The target is fumarate hydratase from an unclassified Erwinia, possibly just one domain of it.

Target sequence: MREENVTTDEDMAEAKAICNEIGGAVLTILGEKQAFTLESLITTLKRLKATDYNYGEERTKAAERALFILGTFL

Starting nanobody, numbered sequentially along the chain: EVQLAESGGGLVEPGGSLRLSCAASGRVTSILILGWGRQAPGKQRELVATILSTGGTNYVDSVKGRFTISRDNAKNTVYLQMNSLKPEDTAVYYCNAFQFGPDIPLRISWGQGTQVTVSS

A model of the two together, with the target as the first chain:
């Protein structure tokens, strides 16, 4: 019960964090009026992660996971 | 709602090979991506390889050319062929599924893990 409940909560938090990073990159592309493509999404998310502004360890991991997932669709 | 069962881990010498298997069951029609992650002692879990039902794949750089992900859609099973194993590959390997559907936001499922130890 204990471990399974914590794992389930962690899996949900992981999914939410990944979606948040992708969604933020989408909004950034739209706000900067850039062409929206899979490549621009990947490039933008990489740029956001690299330019750092207190991304922190958890957001960095979520962004890396998001980039891995997006790369699967190339 | 998806259950993931890994097998195939073990102890192997450097340069050796192992083949991991993961059977997915339950709500398998909502799976977008199957994959493998790993967690080494004292480190965070990282994705290693992912695969689409249509065959598209991605790999972390450290395993490219050595590991091959594949899937058998009829069996809902994903495999990781691991060749030229190195001590750095020592980790618990977890099967992973990403689900999304009309009534499900993105959902991530992980299996219980299988230990891979590469030791001389």
């Amino acid at each position: 019960m204990r471990e399974e409940n914590v794992t389930t909560d962690e899996d949900m938090a992981e999914a939410k964090a990944i979606c948040n990073e992708i969604g933020g990159a989408v909004l950034t592309i739209l706000g900067e009026k850039q062409a929206f493509t899979l490549e621009s999404l990947i490039t933008t998310l990489k740029r956001l992660k690299a330019t750092d502004y207190n991304y922190g360890e958890e957001r960095t991991k979520a962004a890396e996971r998001a980039l891995f997932i997006l790369g699967t669709f190339l | 709602e998806v259950q993931l069962a890994e097998s195939g881990g073990g102890l192997v010498e450097p340069g050796g090979s192992l083949r991991l298997s993961c059977a997915a069951s339950g709500r398998v029609t909502s799976i977008l991506i199957l994959g493998w992650g790993r967690q080494a002692p004292g480190k965070q879990r990282e994705l290693v390889a992912t695969i689409l039902s249509t065959g598209g794949t991605n790999y972390v750089d450290s395993v490219k050319g050595r590991f091959t992900i594949s899937r058998d859609n009829a069996k809902n099973t994903v495999y990781l062929q691991m060749n030229s194993l190195k001590p750095e590959d020592t980790a618990v390997y977890y099967c992973n599924a990403f689900q999304f559907g009309p009534d499900i936001p993105l959902r991530i499922s992980w299996g219980q893990g299988t230990q891979v130890t590469v030791s001389s």

Every structure and outcome here comes from structure prediction, and no binding was measured.

## Variant 1

F98→L and L106→I, both in the binder's CDR3, are predicted to be harmful. Both positions stay hydrophobic but change shape. Neither this variant nor the starting nanobody can be placed reliably on the target, so no contact explains the drop. The starting sequence remains the template, the best design so far.

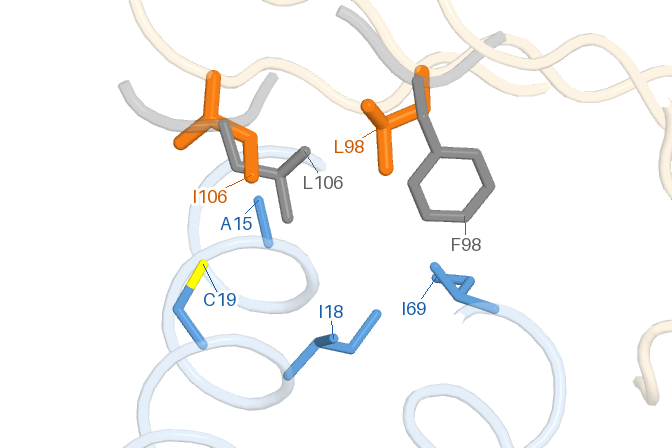
F98→L and L106→I near target A15, I18, C19 and I69, with old side chains gray, new ones orange and target residues blue. In every panel, a dashed line is a polar contact in that particular model; a bond that most other predictions lack is treated as absent in the text.

## Variant 2

With L106→Y alone, computed binding goes down. A larger aromatic side chain replaces leucine, but the docking is still too uncertain to show what it meets.

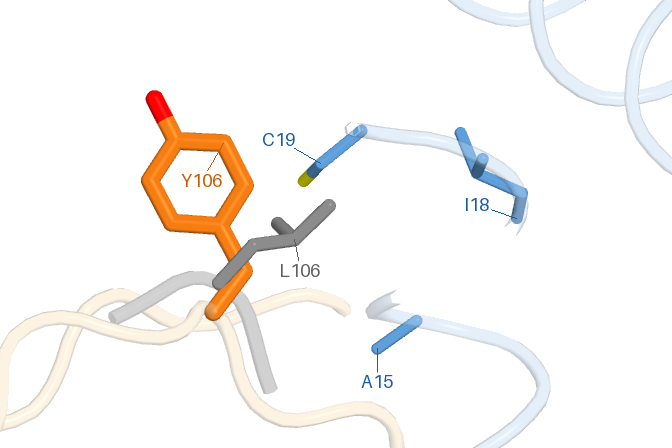
L106→Y near target A15, I18 and C19.

## Variant 3

L52→K and Y59→I in CDR2, together with I108→L in CDR3, make the modelled interface deteriorate. Lysine brings charge to a hydrophobic position, though without a dependable pose none of the substitutions can be singled out.

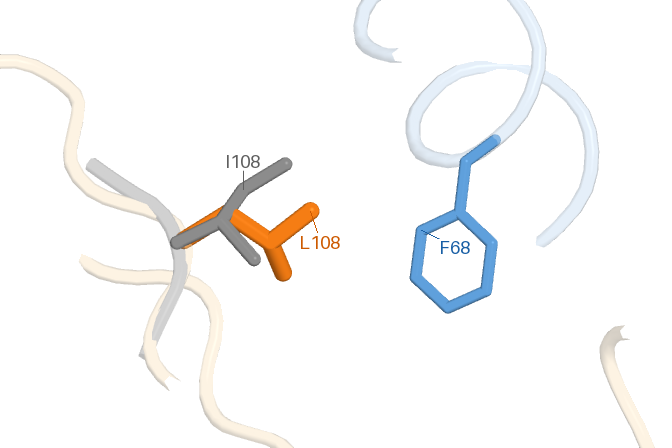
I108→L near target F68, with the old binder laid onto the new pose.

## Variant 4

I33→H in CDR1 is predicted to be harmless but brings no gain. The more polar ring leaves the binder's placement unresolved, and the template is unchanged.

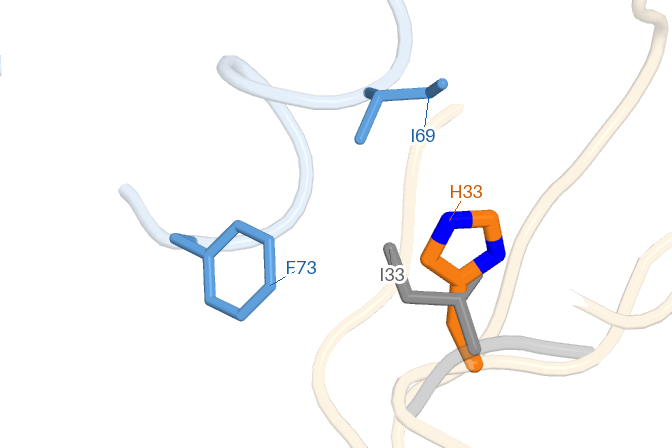
I33→H near target I69 and F73.

## Variant 5

Combining I51→L, L52→Y and G56→L in CDR2 sends computed binding down. The loop gains bulk and loses a flexible glycine, but no trustworthy complex shows whether either matters.

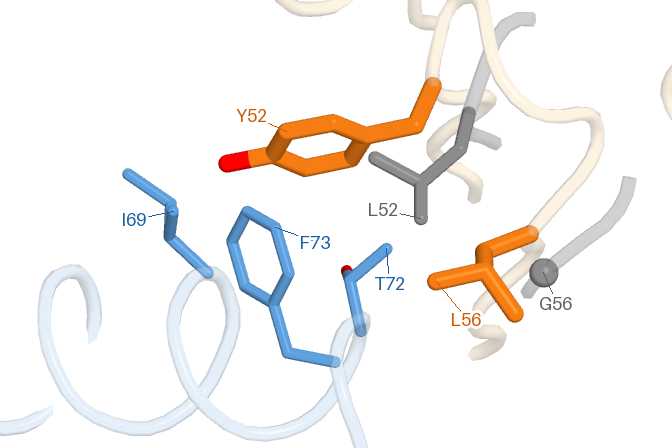
L52→Y and G56→L near target I69, T72 and F73.

## Variant 6

The pair I33→R and I108→S is predicted to be harmful. Hydrophobic side chains in CDR1 and CDR3 give way to charged and polar ones. The pose stays uncertain, leaving the cause open.

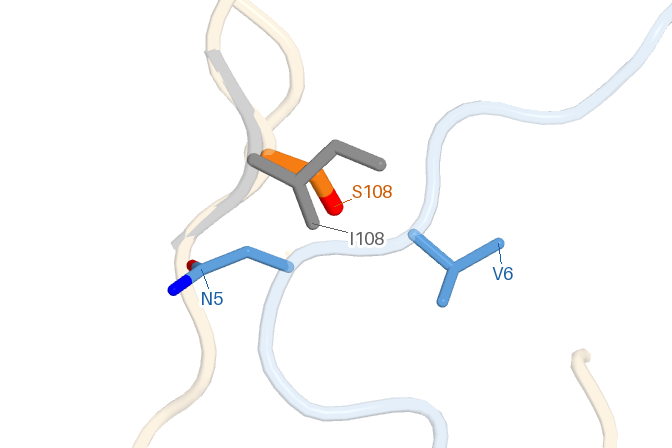
I108→S near target N5 and V6, with the old binder laid onto the new pose.

## Variant 7

With I31→N in CDR1, the modelled interface improves greatly. The binder now settles into a credible pose, yet N31 makes no consistent contact with the target. Asparagine may suit an exposed position better or alter the loop's shape, but the contacts cannot tell us. This variant becomes the template.

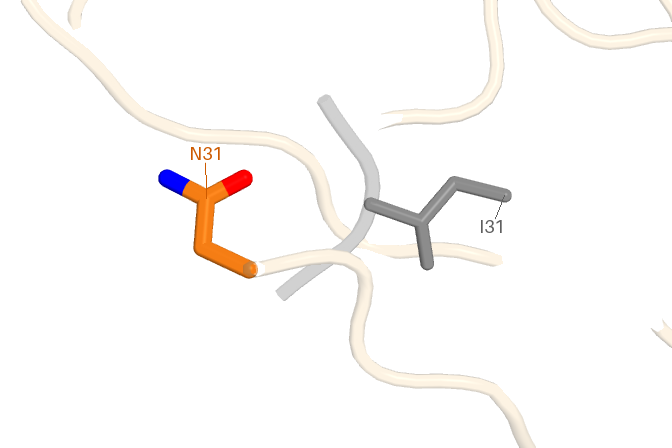
I31→N, with the old binder laid onto the new pose and no target residue close enough to draw.

## Variant 8

N58→T in CDR2, with F100→L and L106→I in CDR3, drives computed binding sharply down. In the template, N58 hydrogen-bonds to the backbone of target F68 and rests against F68, G71 and T72. Binder L106 lies against target A15, I18 and C19, while F100 has no stable partner.

The variant no longer docks reliably. Threonine may be too short for the hydrogen bond, and isoleucine may branch awkwardly for the helix surface, but their effects are not separated.

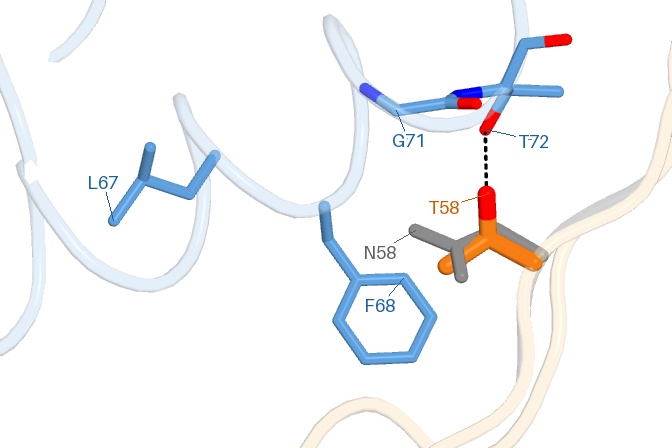
N58→T near target L67, F68, G71 and T72.

## Variant 9

The CDR3 substitutions F98→Y, F100→Y and I108→P are together predicted to be helpful. Y98 keeps phenylalanine's contact with target I69, and Y100 now reaches target F73. Where I108 lay against target E14 and A15, P108 nestles among T7, D11, M12 and A15 and makes a backbone hydrogen bond to T7. Binder R45, in the framework, also gains a salt bridge with target D11.

Proline restricts the backbone and may hold the loop in a useful shape, though the credit belongs to the set. All three substitutions enter the template.

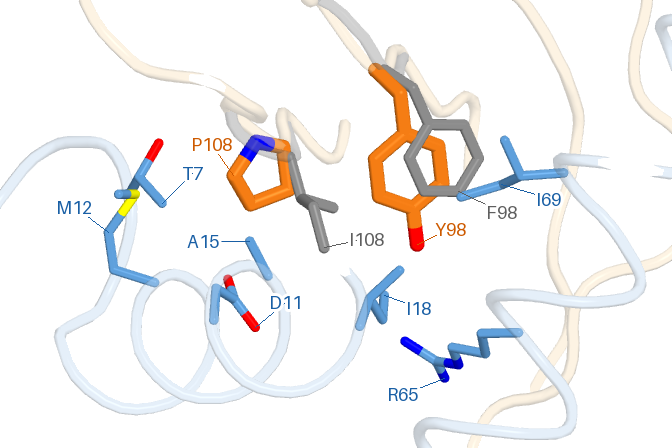
I108→P and F98→Y near target T7, D11, M12, A15, I18, R65 and I69.

## Variant 10

The modelled interface deteriorates with T50→S, Y59→T and Y98→E. In CDR2, S50 retains the hydrogen bond to target T72 and the contact with F68 but, lacking threonine's methyl group, stops packing against T72. Position 59 only grazes F68 either way.

E98 trades packing on target I69 for a salt bridge with target R65. Binder R45 loses both its backbone hydrogen bond to R65 and its closeness to that like charge. The new charge pairing apparently does not repay what is lost.

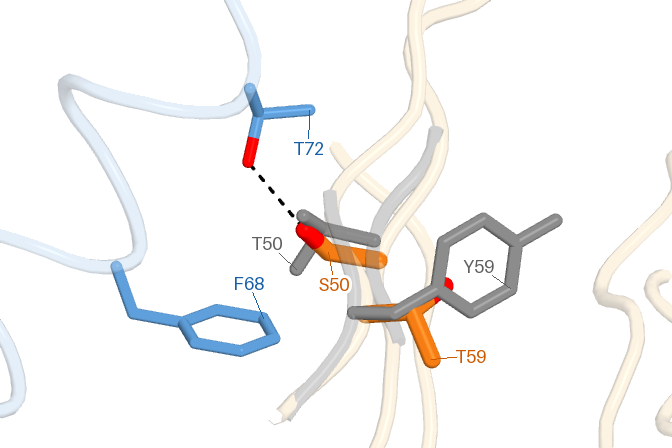
T50→S and Y59→T near target F68 and T72.

## Variant 11

Y59→K, Y98→W and Y100→R are predicted to be very harmful as a group. K59 still just brushes target F68, and the larger W98 touches I18 as well as I69. R100, however, gives up tyrosine's contact with target F73.

Binder I104 gains packing on target M12, A15 and K16 while L106 leaves A15, suggesting that CDR3 has shifted. New contacts need not add up to a better fit.

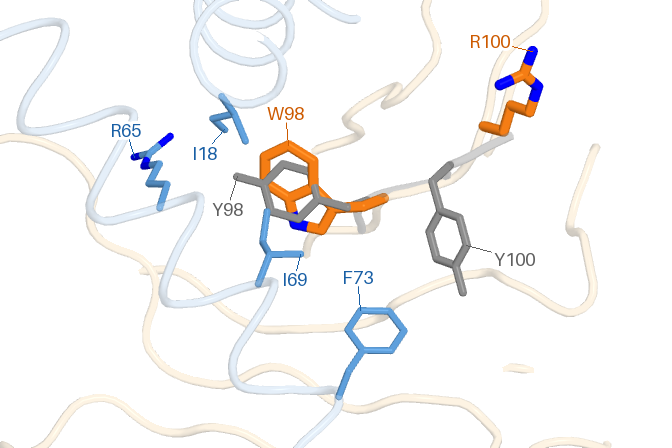
Y98→W and Y100→R near target I18, R65, I69 and F73.

## Variant 12

Computed binding goes down steeply with L106→D alone. Leucine covers target A15, I18 and C19, whereas aspartate finds no lasting contact. A carboxylate is costly to strip of water, and this nonpolar patch probably offers little in return.

The damage also spreads: binder R45 loses its salt bridge to target D11, and P108 its hydrogen bond and packing with T7. L106 therefore appears to anchor the surrounding interface.

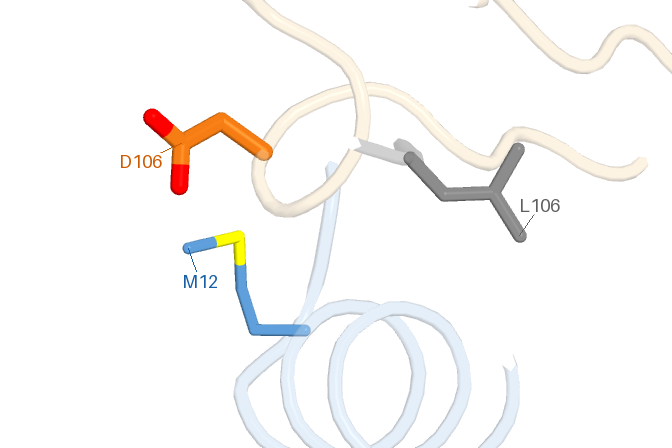
L106→D near target M12, with the old binder laid onto the new pose.

## Variant 13

Y98→W, I104→K and P108→A make the modelled interface deteriorate. W98 extends from target I69 to E14 and I18, and binder W110 gains a hydrogen bond to E14. K104 loses isoleucine's faint contact with target M12.

A108 merely skims target D11, E14 and A15, without proline's hydrogen bond to T7, and the salt bridge from binder R45 to D11 disappears. Losing proline's close fit is a plausible cause, although it is not tested alone.

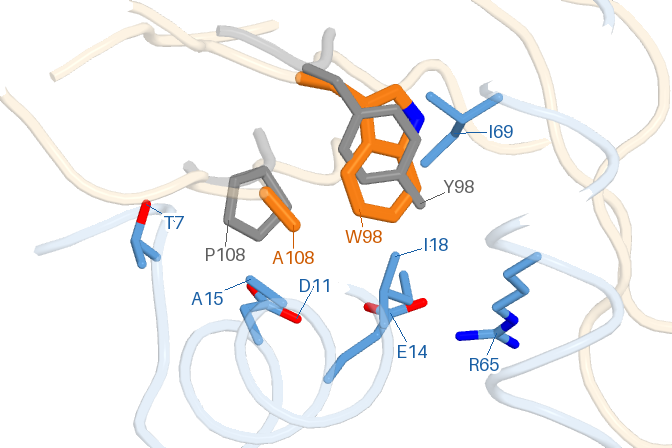
P108→A and Y98→W near target T7, D11, E14, A15, I18, R65 and I69.

## Variant 14

T57→S in CDR2 leaves computed binding about level. Both side chains make only glancing contact with target G71 and T72, so the methyl group seems dispensable here. The template keeps T57.

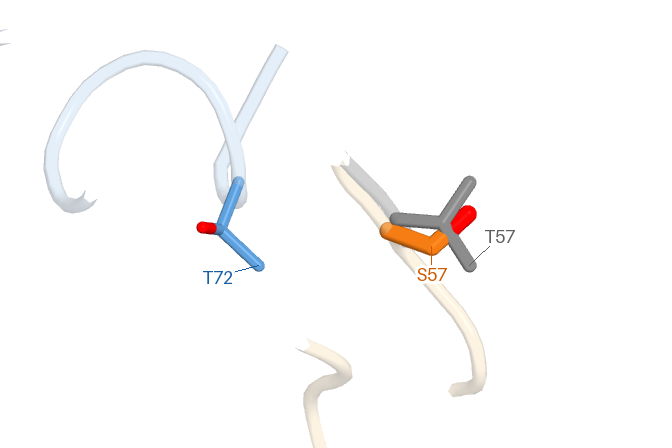
T57→S beside target T72.

## Variant 15

Together, T57→Q and Y100→M are predicted to be harmful. Q57 remains at the fringe of target G71 and T72, while M100 fails to hold tyrosine's contact with F73. New packing of binder I104 on target M12 and binder W110 on target D11 does not compensate. As in variant 11, losing the ring at position 100 accompanies a decline, hinting that F73 favors an aromatic partner.

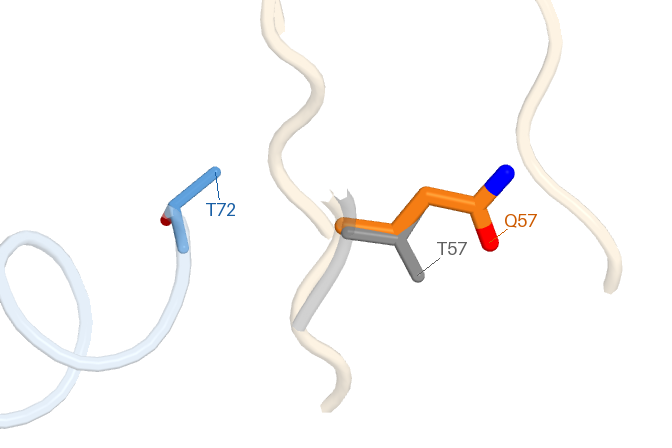
T57→Q beside target T72.

## Variant 16

The modelled interface improves with L32→T in CDR1 and P102→I in CDR3. Neither position touches the target consistently before or after. Binder W110 gains packing on target D11, but it also does so in variant 15, so that is an incomplete explanation. An indirect effect on loop shape is possible. Both substitutions join the template.

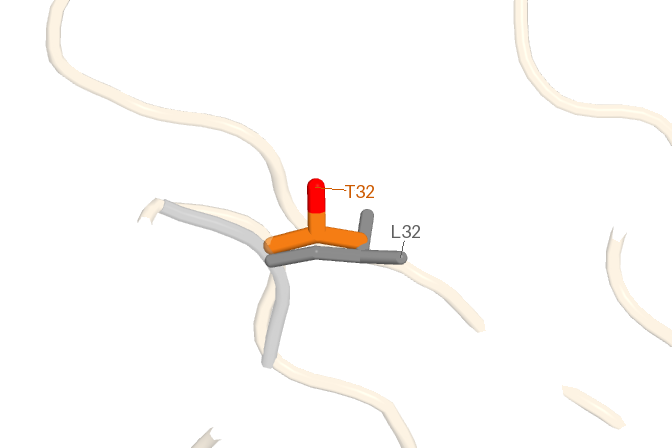
L32→T, with no target residue close enough to draw.

## Variant 17

With T50→N, Y59→W and L106→N, computed binding goes down heavily. The template's T50 packs against target F68 and T72 and hydrogen-bonds to T72, Y59 grazes F68, and L106 covers A15, I18 and C19. The variant has no reliable placement at all. A polar residue at 106 is a likely contributor, given variant 12, but the other substitutions may share the blame.

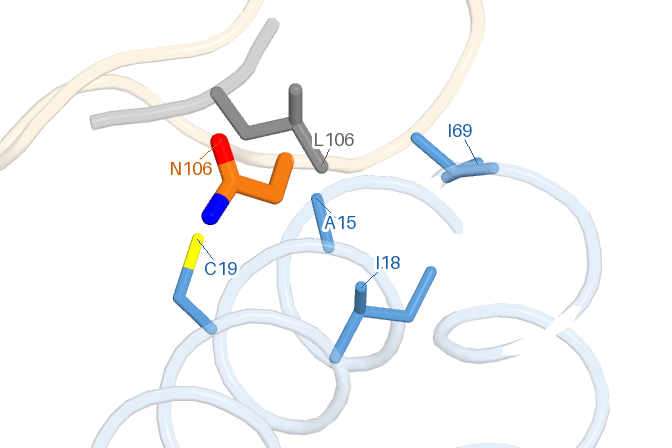
L106→N near target A15, I18, C19 and I69, with the variant laid onto the earlier design's pose.

## Variant 18

T50→M with L106→Y is predicted to be strongly harmful. M50 touches target F68 and I69 but has no hydroxyl to hydrogen-bond with T72, and it leaves that residue. Y106 keeps target A15 and C19 but misses I18.

Other packing goes too: binder Y98 on target I18, P108 on M12 and W110 on D11. The bulkier side chains may prevent the surfaces from seating closely.

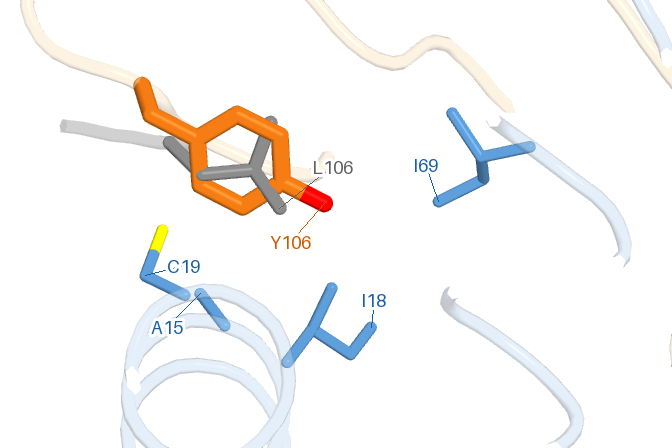
L106→Y near target A15, I18, C19 and I69.

## What the predictions favor

The best design is variant 16, carrying I31→N, L32→T, F98→Y, F100→Y, P102→I and I108→P. Its modelled interface is confident and far better than the start.

Final sequence: EVQLAESGGGLVEPGGSLRLSCAASGRVTSNTILGWGRQAPGKQRELVATILSTGGTNYVDSVKGRFTISRDNAKNTVYLQMNSLKPEDTAVYYCNAYQYGIDIPLRPSWGQGTQVTVSS

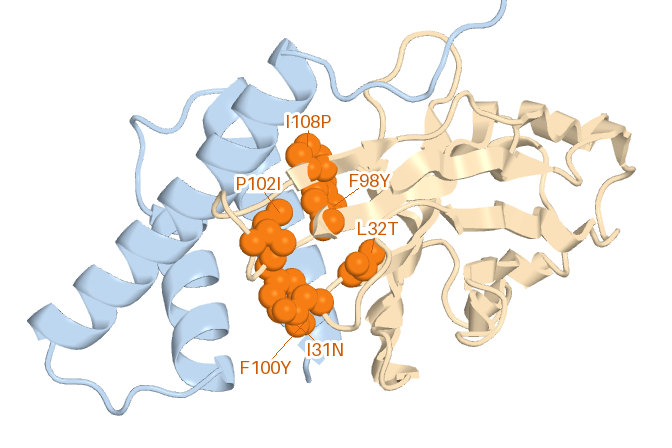
The final complex, with the target pale blue, the binder pale orange and side chains that differ from the start as orange spheres.

The predictions favor a binder that covers two largely nonpolar helical patches. On the patch around target A15, I18 and C19, they favor leucine at binder position 106, with I104 on target M12 and P108 fitting against T7, D11, M12 and A15. Binder Y98 spans the patches by touching target I18 and I69.

On the patch from target F68 to F73, the favored design has aromatic Y100 and hydrophobic I33 and L52 against F73. Its small polar residues both pack and hydrogen-bond: T50 with target T72, and N58 with the F68 backbone.

The framework contributes as well. Binder R45 forms a salt bridge with target D11, L47 rests on R65 and F68, and W110 on D11, while Q44 and the L4 backbone hydrogen-bond to target E57 and N5, respectively. Away from the contacts, asparagine is favored over isoleucine at 31, and T32 with I102 helps as a pair.

The clearest thing to avoid is aspartate at 106, and no other replacement tried there appears in an improved design. With less certainty, since these were changed in groups, the predictions also disfavor losing the ring at 100, the proline at 108, the threonine at 50 or the asparagine at 58, and putting glutamate or tryptophan at 98.